# A two-helix minibinder against a Pseudoalteromonas threonine transporter

The target is a threonine transporter from Pseudoalteromonas, and the sequence used may represent just one domain.

Target sequence: MDKVKIFNTDVEAGLRSISLLNAIYPESMGFEDLLKFDYILIYSGDFEGPDSLHPQLPNRKGELAVRRSLVREGIALMKKFGMIQSKCRKGGIFYSATEEVEPFLKLMKSEYSAKLKDNSIWCANNIAFLKKANLNVLFKD

The site is largely helical. Target Val11, Leu15, Leu77, Phe81, Met83, Phe104, Leu107 and Met108 offer nonpolar surface, accompanied by polar residues such as Asp10, Lys80, Glu100, Ser110 and Ser113. The binder has 65 residues, forming two helices joined by a loop.

Starting binder: MKEELKKLADLLAIVYDGYMALLAELIEYMIENNIDSDDEDFKELRAKFEKIRKIKKQIDEALEE

A model of the two together, with the target as the first chain:
Amino acid sequence: MDKVKIFNTDVEAGLRSISLLNAIYPESMGFEDLLKFDYILIYSGDFEGPDSLHPQLPNRKGELAVRRSLVREGIALMKKFGMIQSKCRKGGIFYSATEEVEPFLKLMKSEYSAKLKDNSIWCANNIAFLKKANLNVLFKD
Amino acid sequence: MKEELKKLADLLAIVYDGYMALLAELIEYMIENNIDSDDEDFKELRAKFEKIRKIKKQIDEALEE
């Protein structure tokens, strides 16, 4: 009825980030990997995973550009809440979930949050395979 | 003195848990309705949460001395 068929928000991107990072806790991930897995998390059905979180959009390259900004903003938001921490290491800045994330996610009851949890766990269980995925294959015609 | 500070820390933990629950509920509502972080209710809750976290950190540090 009032569901808007547009891009997600920074709040949603932040929630996806902490869900993914919590699923790999205590491991960490650089921003470019986070962005890659955020895309995979949303469109997991395209990678033989659980049902995708969002319907496909016609302009995937434009979607990726917008998503980069939203993921960056979402990470910043979740750092302010104490849910994401960053560490400066060889190779750049790495992000990981804090211990605050698990009890926080347990408070969430929506169908979206349950599906997000399932997709995040699937990503974590298949991380080695998914790290080798070439996103350019998805955008090739 | 430390006993009084510990009582404050215990009360603050209850308030913190309450704000975490409100945050979770608000975020779920915002995602369902495609509302971003510019929302006034969210900004108000965020500001209160940040204050609580700062005070909690100060009390925890004082207890460790």
């Amino acid at each position: 009825m009032d569901k808007v068929k547009i891009f997600n928000t920074d709040v949603e991107a932040g929630l996806r980030s902490i869900s993914l990072l919590n699923a790999i806790y205590p491991e960490s991930m650089g921003f470019e990997d986070l962005l890659k897995f955020d895309y995979i998390l949303i469109y997991s059905g395209d990678f033989e995973g659980p049902d995708s979180l969002h319907p496909q959009l016609p302009n995937r390259k434009g979607e990726l550009a917008v998503r980069r900004s939203l993921v960056r903003e979402g990470i910043a938001l979740m750092k302010k809440f104490g849910m994401i921490q960053s560490k400066c290491r060889k190779g750049g800045i790495f992000y990981s979930a804090t211990e605050e994330v698990e009890p926080f996610l347990k408070l969430m009851k929506s169908e979206y949050s349950a599906k997000l949890k399932d997709n995040s766990i699937w990503c974590a269980n298949n991380i080695a395979f998914l790290k080798k995925a070439n996103l350019n294959v998805l955008f090739k015609d | 003195m430390k006993e009084e500070l510990k009582k404050l820390a215990d009360l603050l933990a209850i308030v913190y848990d309450g704000y975490m629950a409100l945050l979770a509920e608000l975020i779920e509502y915002m995602i369902e309705n495609n509302i971003d972080s510019d929302d006034e209710d969210f900004k108000e809750l965020r500001a209160k949460f940040e204050k609580i976290r700062k005070i909690k950190k100060q009390i925890d540090e004082a207890l460790e001395e």

All structures and outcomes here are computed by comparing predicted interfaces, and none is measured. Each round makes substitutions in the incumbent, the best binder so far, and is judged against it.

## Helix 1 and the surface around target Phe104

Round 1 makes Y16S, A24E and E50V, and what they do, basically, is cut predicted binding sharply. In the incumbent, binder Tyr16 hydrogen-bonds to target Glu100, and binder Ala24 rests against target Phe104 and Leu107. The variant cannot be placed reliably, so its contacts are unknown. Serine is probably too short to reach Glu100, and a carboxylate is a poor partner for a greasy patch.

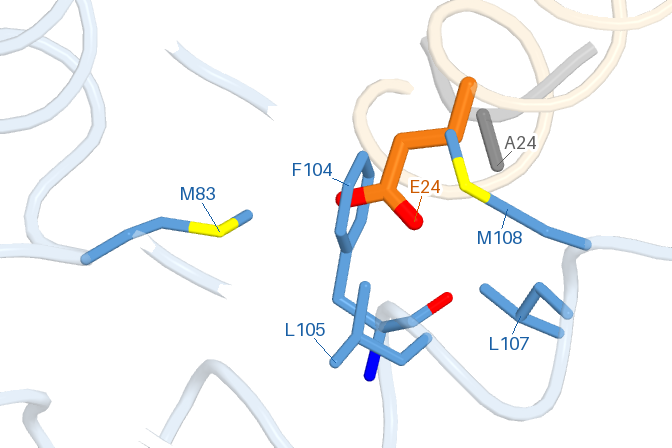
A24E is laid onto the earlier pose near target Phe104, Leu107 and Met108, with the old side chain gray, the new one orange and target residues blue. The close-ups each come from a single predicted structure, whose polar contacts are dashed; the text goes by what most predictions agree on, which may be fewer bonds.

In round 2, with A24W, I31W and I35Q, affinity is expected to fall steeply. Again the model settles on no binding mode. Binder Ile31 normally lies against target Glu12, Leu15 and Tyr112, while Ile35, in the binder's loop, only grazes the target. I suspect that tryptophans at the already occupied positions 24 and 31 hold helix 1 off the surface.

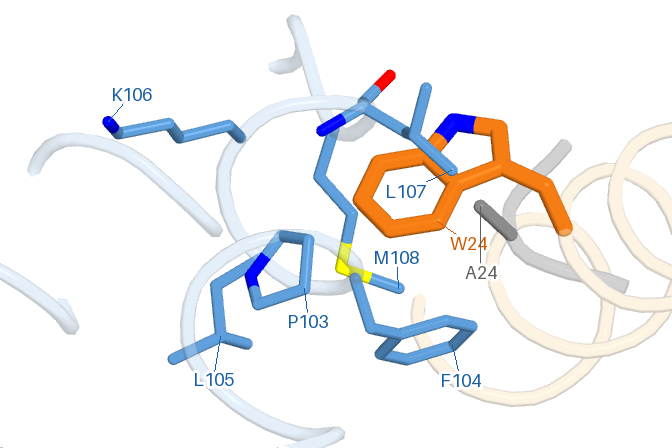
A24W is laid onto the earlier pose beside target Phe104, Leu107 and Met108.

For round 3, which combines A24R, E28D and S37Q, the prediction is strongly unfavorable, with no dependable pose. Binder Glu28 ordinarily hydrogen-bonds to the backbone of target Lys109 and Ser110 and to the side chains of Ser110 and Ser113. Aspartate keeps the charge but may lack the reach. The round also enlarges position 24 and replaces binder Ser37, which hydrogen-bonds to target Asp10, so blame is hard to assign.

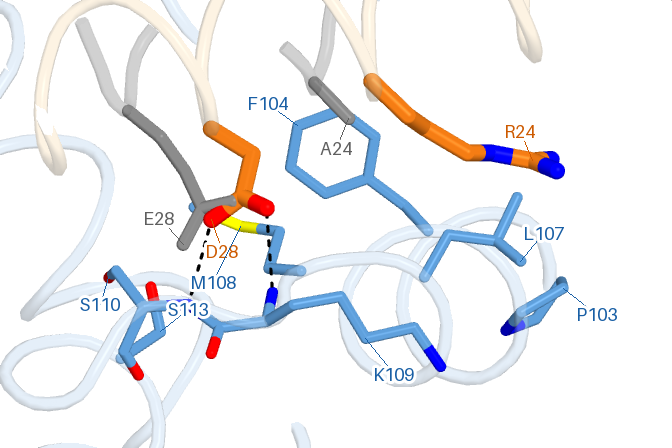
E28D and A24R are shown with target Phe104, Leu107, Lys109, Ser110 and Ser113.

Round 4, with E28G, E50R and R53Q, is predicted to make a looser binder than the incumbent. On helix 2, Arg50 and Gln53 hydrogen-bond to the backbone of target Lys80 and Phe81, respectively. Gly28, however, gives up the glutamate's whole network and merely brushes target Met108. That loss, along with glycine's low helix propensity, plausibly outweighs the new bonds.

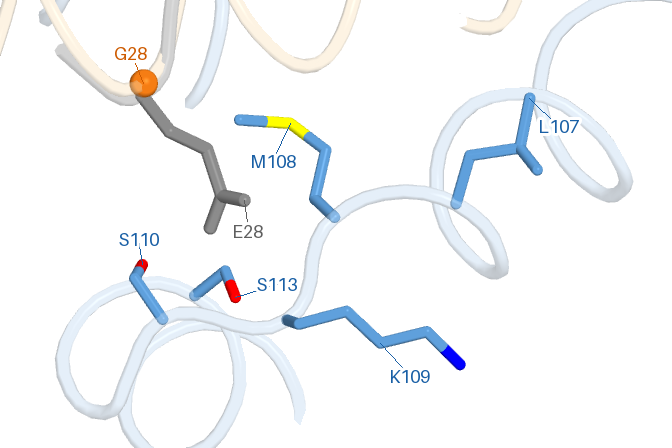
E28G is shown beside target Met108, Lys109, Ser110 and Ser113.

In round 5, it would seem that Y16F, L23V and I31R leave predicted affinity much lower. There is no trustworthy complex to inspect. Phenylalanine lacks the hydroxyl that bonds to target Glu100, and valine shortens a side chain that meets target Phe81 and Phe104. Arginine at 31 might complement target Glu12, but it also brings charge up to Leu15.

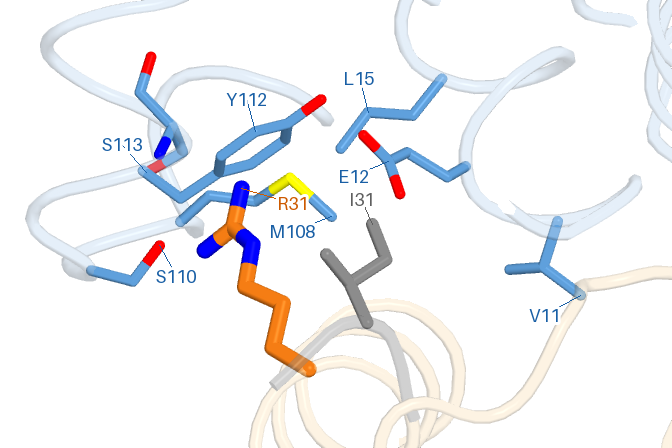
I31R is laid onto the earlier pose among target Glu12, Leu15 and Tyr112.

Round 6 brings A24L, N33Q and E50K, whose net effect is a large drop in predicted binding and an unresolved pose. Binder Asn33 has no lasting contact to lose, and Glu50 only skims target Lys80, so suspicion falls on Leu24. Every larger residue tried there, charged or hydrophobic, accompanies a collapse. I infer that space against target Phe104 and Leu107 is tight, although no variant tests this alone.

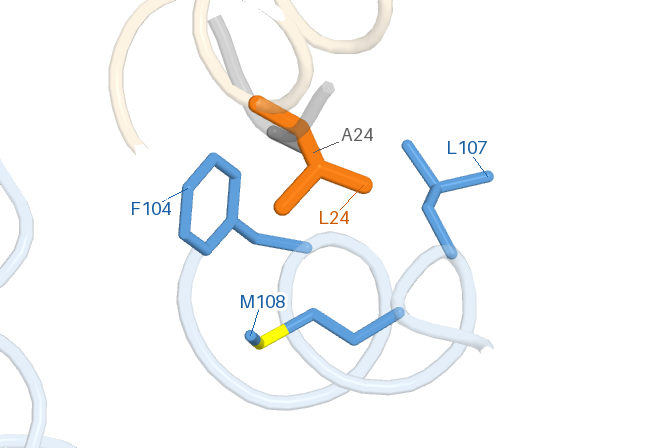
A24L is shown against target Phe104, Leu107 and Met108.

## Target Phe81 and the far end of helix 1

With L23M and R46F in round 7, affinity is expected to increase. Binder Arg46 sits close to the like charge of target Lys80, whereas Phe46 nestles against target Leu77, Lys80 and Phe81. Binder Met23 keeps the contact with target Phe81 and lets go of Phe104. Trading repulsion for nonpolar burial is the attractive explanation, though the pair is not separated. Both substitutions enter the incumbent.

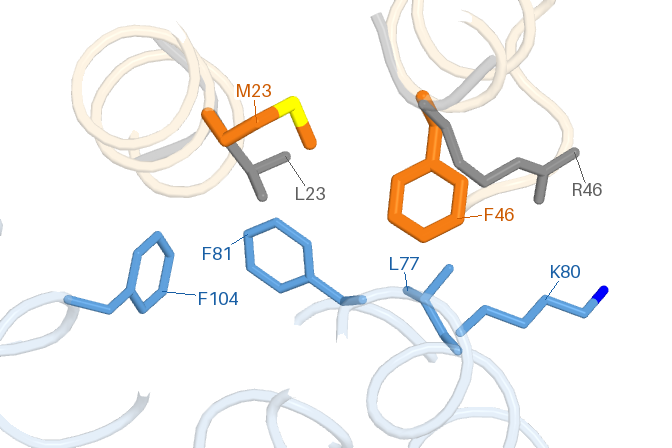
R46F and L23M are shown with target Leu77, Lys80, Phe81 and Phe104.

Round 8 pairs I31M with D36V, and the computed verdict is heavily unfavorable. Binder Met31 still meets target Glu12, Leu15 and Tyr112, and Val36, in the binder's loop, still meets target Thr9. These local contacts do not explain the drop. Farther away, binder Met20 loses target Phe81 and binder Phe42 loses Leu77, which may reflect a shift in seating.

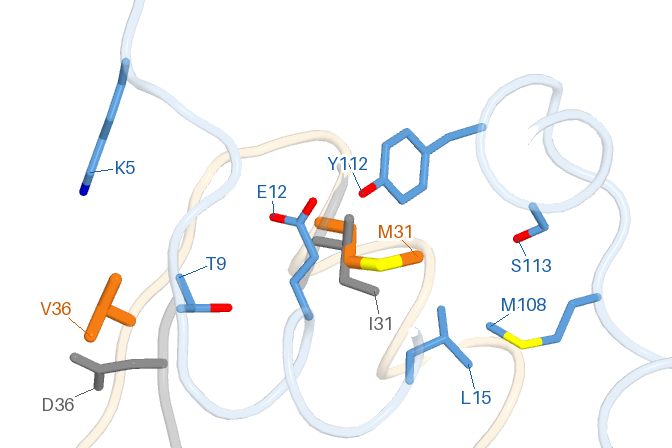
I31M and D36V are shown with target Thr9, Glu12, Leu15 and Tyr112.

The round 9 variant, with Y16F and E28L, is predicted to bind more loosely than the incumbent. Binder Phe16 no longer engages target Glu100. Leu28 still lies against target Met108 and Ser110, but its side chain cannot hydrogen-bond. Some new packing appears along helix 1 and some is lost, which suggests that nonpolar contact does not readily replace these polar anchors.

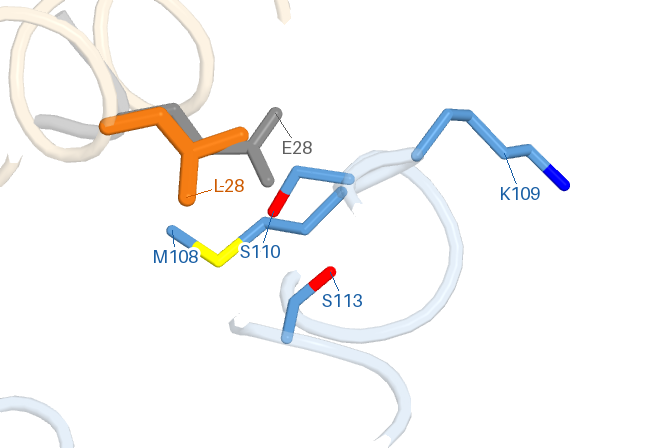
E28L is shown beside target Met108, Lys109, Ser110 and Ser113.

## Between target Glu100 and Lys80

In round 10, M20D, I27V and N34Q appear to leave predicted affinity far lower. Binder Met20 covers target Phe81, Met83 and Phe104, while Asp20 hardly reaches the surface, and the bond from binder Tyr16 to target Glu100 disappears. Binder Val27 exchanges target Phe81 for Phe104, and Gln34 leans on target Lys5. A short acid between hydrophobes and a glutamate seems the likeliest problem.

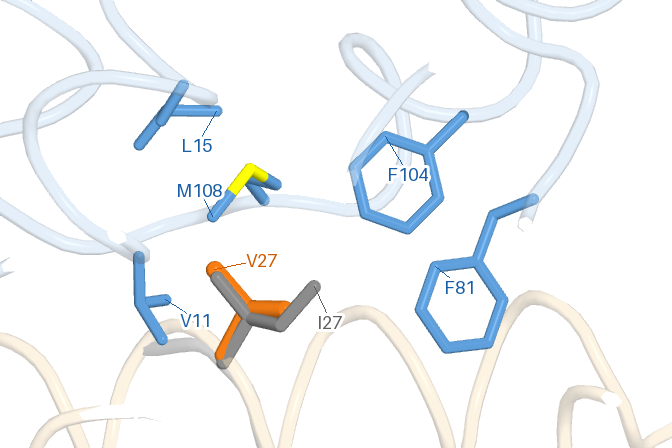
I27V is shown among target Val11, Phe81, Phe104 and Met108.

What M20R and I35L do in round 11 is leave predicted binding about as it was. Binder Arg20 forms a salt bridge with target Glu100 and lies along Phe104 and Leu107, but gives up Phe81 and Met83. The charge pair perhaps offsets the lost packing. Binder Leu35 remains as peripheral as isoleucine, and neither substitution is kept.

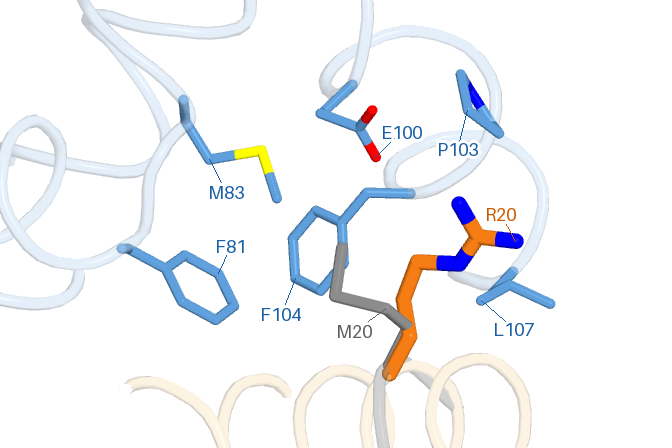
M20R is shown with target Phe81, Met83, Glu100, Phe104 and Leu107.

Given I35L, F49Y and E50R in round 12, affinity is predicted to rise. Binder Tyr49 retains the ring contact with target Phe81 and adds a hydrogen bond to its backbone. Binder Arg50 lies along target Lys80, which glutamate scarcely reached, presumably using its aliphatic stem. Leu35 still only skirts target Thr9 and Val11, so the gain probably comes from helix 2. All three substitutions are carried forward.

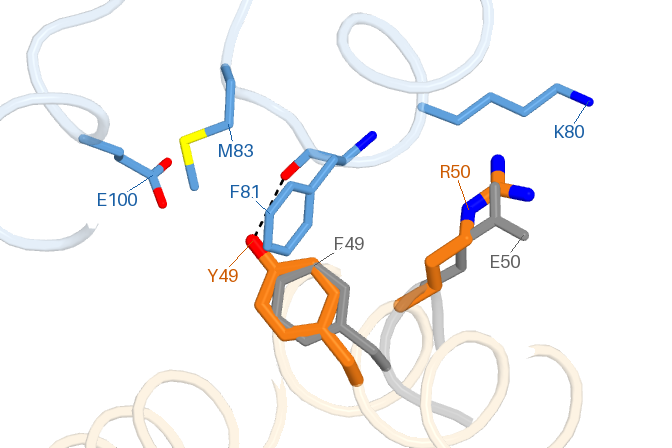
F49Y and E50R are shown near target Lys80, Phe81 and Met83.

## The connecting loop and its flanking helices

Round 13 introduces N34S, S37H and R50Y, a combination predicted to be very unfavorable. Binder Ser34 loosens the contact with target Lys5, but His37 keeps the hydrogen bonds to target Asp10, and Tyr50 still touches target Lys80. So little is lost that the contacts cannot account for the size of the decline.

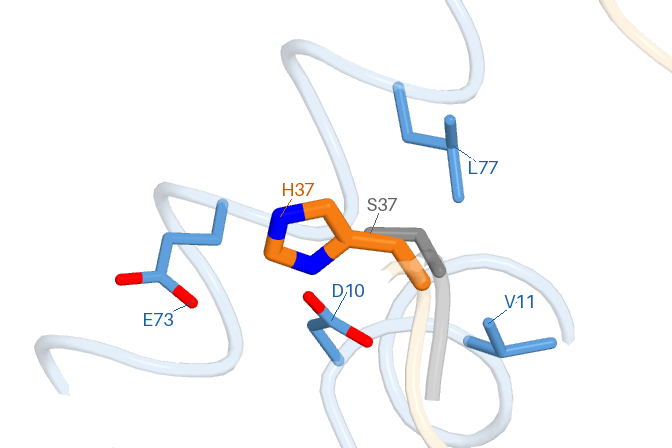
S37H is shown beside target Asp10, Val11 and Leu77.

Round 14, with I27A, L35I and R53K, is expected to give a weaker binder. Binder Ile27 spans target Val11, Phe81 and Met108, whereas alanine only just reaches Met108. Binder Lys53 preserves the salt bridge that the incumbent's Arg53 now makes with target Glu100, and position 35 stays marginal. A cavity at 27 is the natural reading.

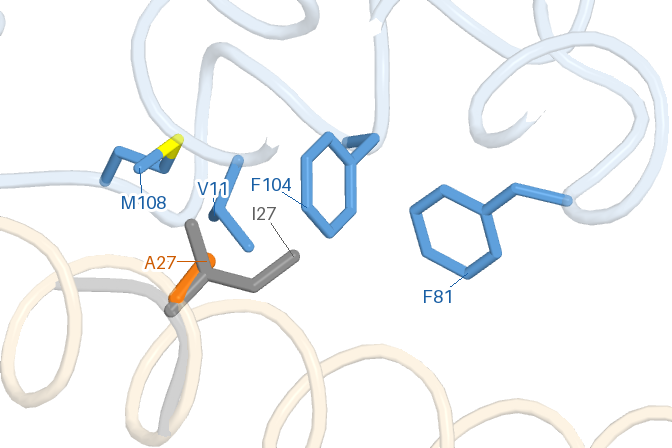
I27A is shown among target Val11, Phe81, Phe104 and Met108.

It would seem that M23I, I27V and F46M, in round 15, lower predicted affinity. Binder Ile23 picks up target Phe104, but Val27 loses Phe81, and Met46 keeps Phe81 while losing Leu77 and Lys80. The smaller side chains at 27 and 46 probably cover this nonpolar surface less completely.

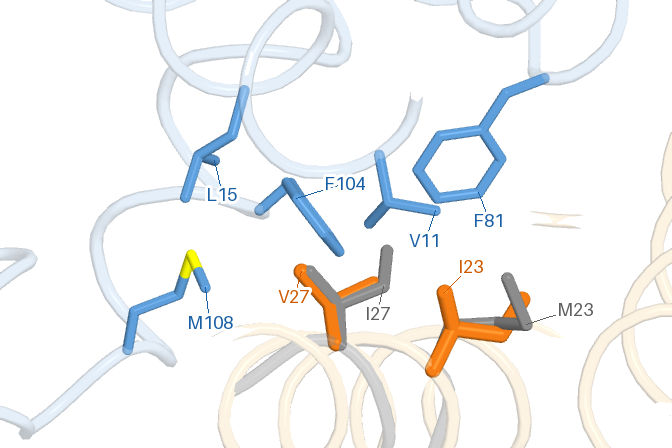
I27V and M23I are shown with target Val11, Phe81, Phe104 and Met108.

In round 16, L63A and E65Q leave computed binding basically unchanged. Both lie at the binder's C-terminal end, with no persistent target contact before or after, so the result is unsurprising. The incumbent stays.

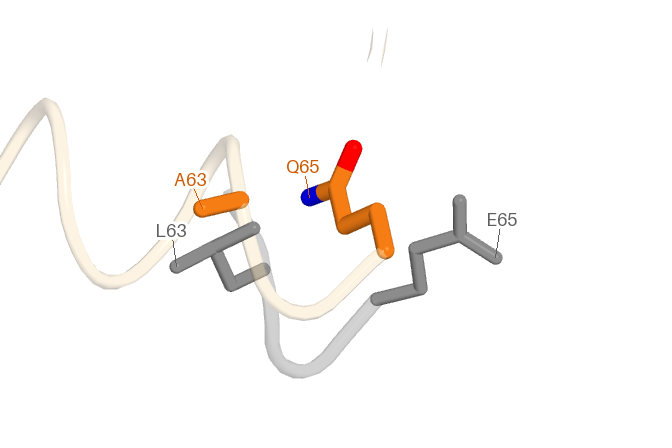
L63A and E65Q are shown, with no target residue close enough to draw.

With D36E, R50Y and R53Q in round 17, affinity is expected to decrease substantially. Binder Glu36 still touches target Thr9 but brings its charge near Asp10. Binder Gln53 trades the salt bridge to target Glu100 for hydrogen bonds to the backbone of Phe81 and Gly82. Both changes look electrostatically costly. Tyr50 stays against target Lys80, yet it also features in round 13's decline and remains a suspect.

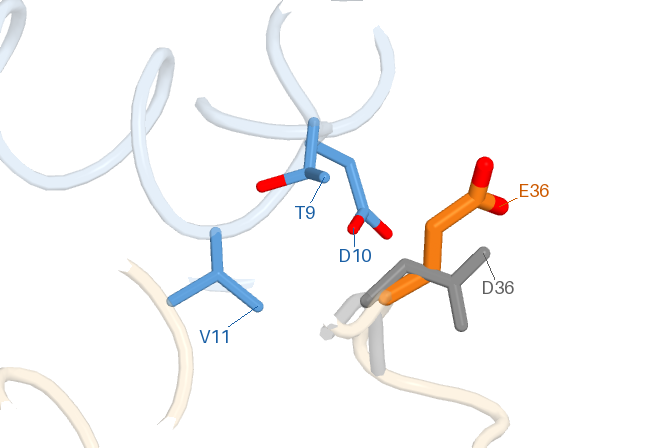
D36E is shown next to target Thr9, Asp10 and Val11.

## The interface as a whole

The best design is the one from round 12, carrying L23M, I35L, R46F, F49Y and E50R. It is predicted to bind far better than the start, with a confidently modelled interface.

Final binder: MKEELKKLADLLAIVYDGYMALMAELIEYMIENNLDSDDEDFKELFAKYRKIRKIKKQIDEALEE

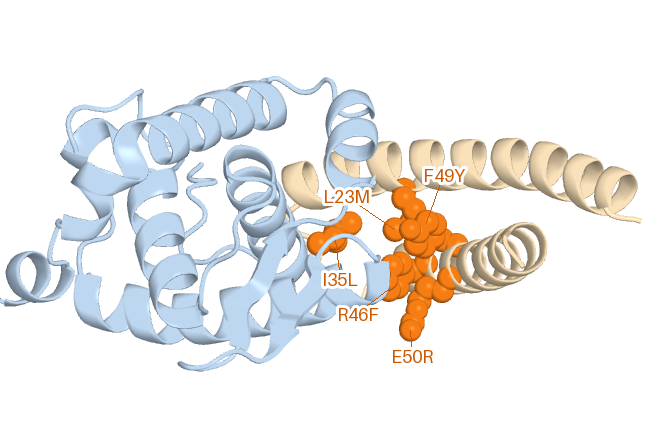
The final complex has the target in pale blue, the binder in pale orange and the side chains that differ from the start as orange spheres.

Because substitutions come in groups, preferences at single positions are inferences. On helix 1, the predictions favor a nonpolar face: methionine at 20 and 23 beside target Phe81, a small alanine at 24 against Phe104 and Leu107, and isoleucine at 27 and 31 toward Val11 and Leu15. Polar anchors accompany it, with binder Tyr16 bonding to target Glu100, Glu28 to target residues Lys109, Ser110 and Ser113, and the loop's Ser37 to target Asp10.

On helix 2, they favor aromatics around target Phe81, namely binder Phe46 and the hydrogen-bonding Tyr49. Binder Arg50 lies along target Lys80, and a positive charge at 53 faces Glu100.

They argue against bulk at 24, smaller residues at 27, replacing Glu28 or Ile31, aspartate at 20 and tyrosine at 50. Like charges also seem best kept apart, whether at binder position 46 near target Lys80 or at 36 near target Asp10.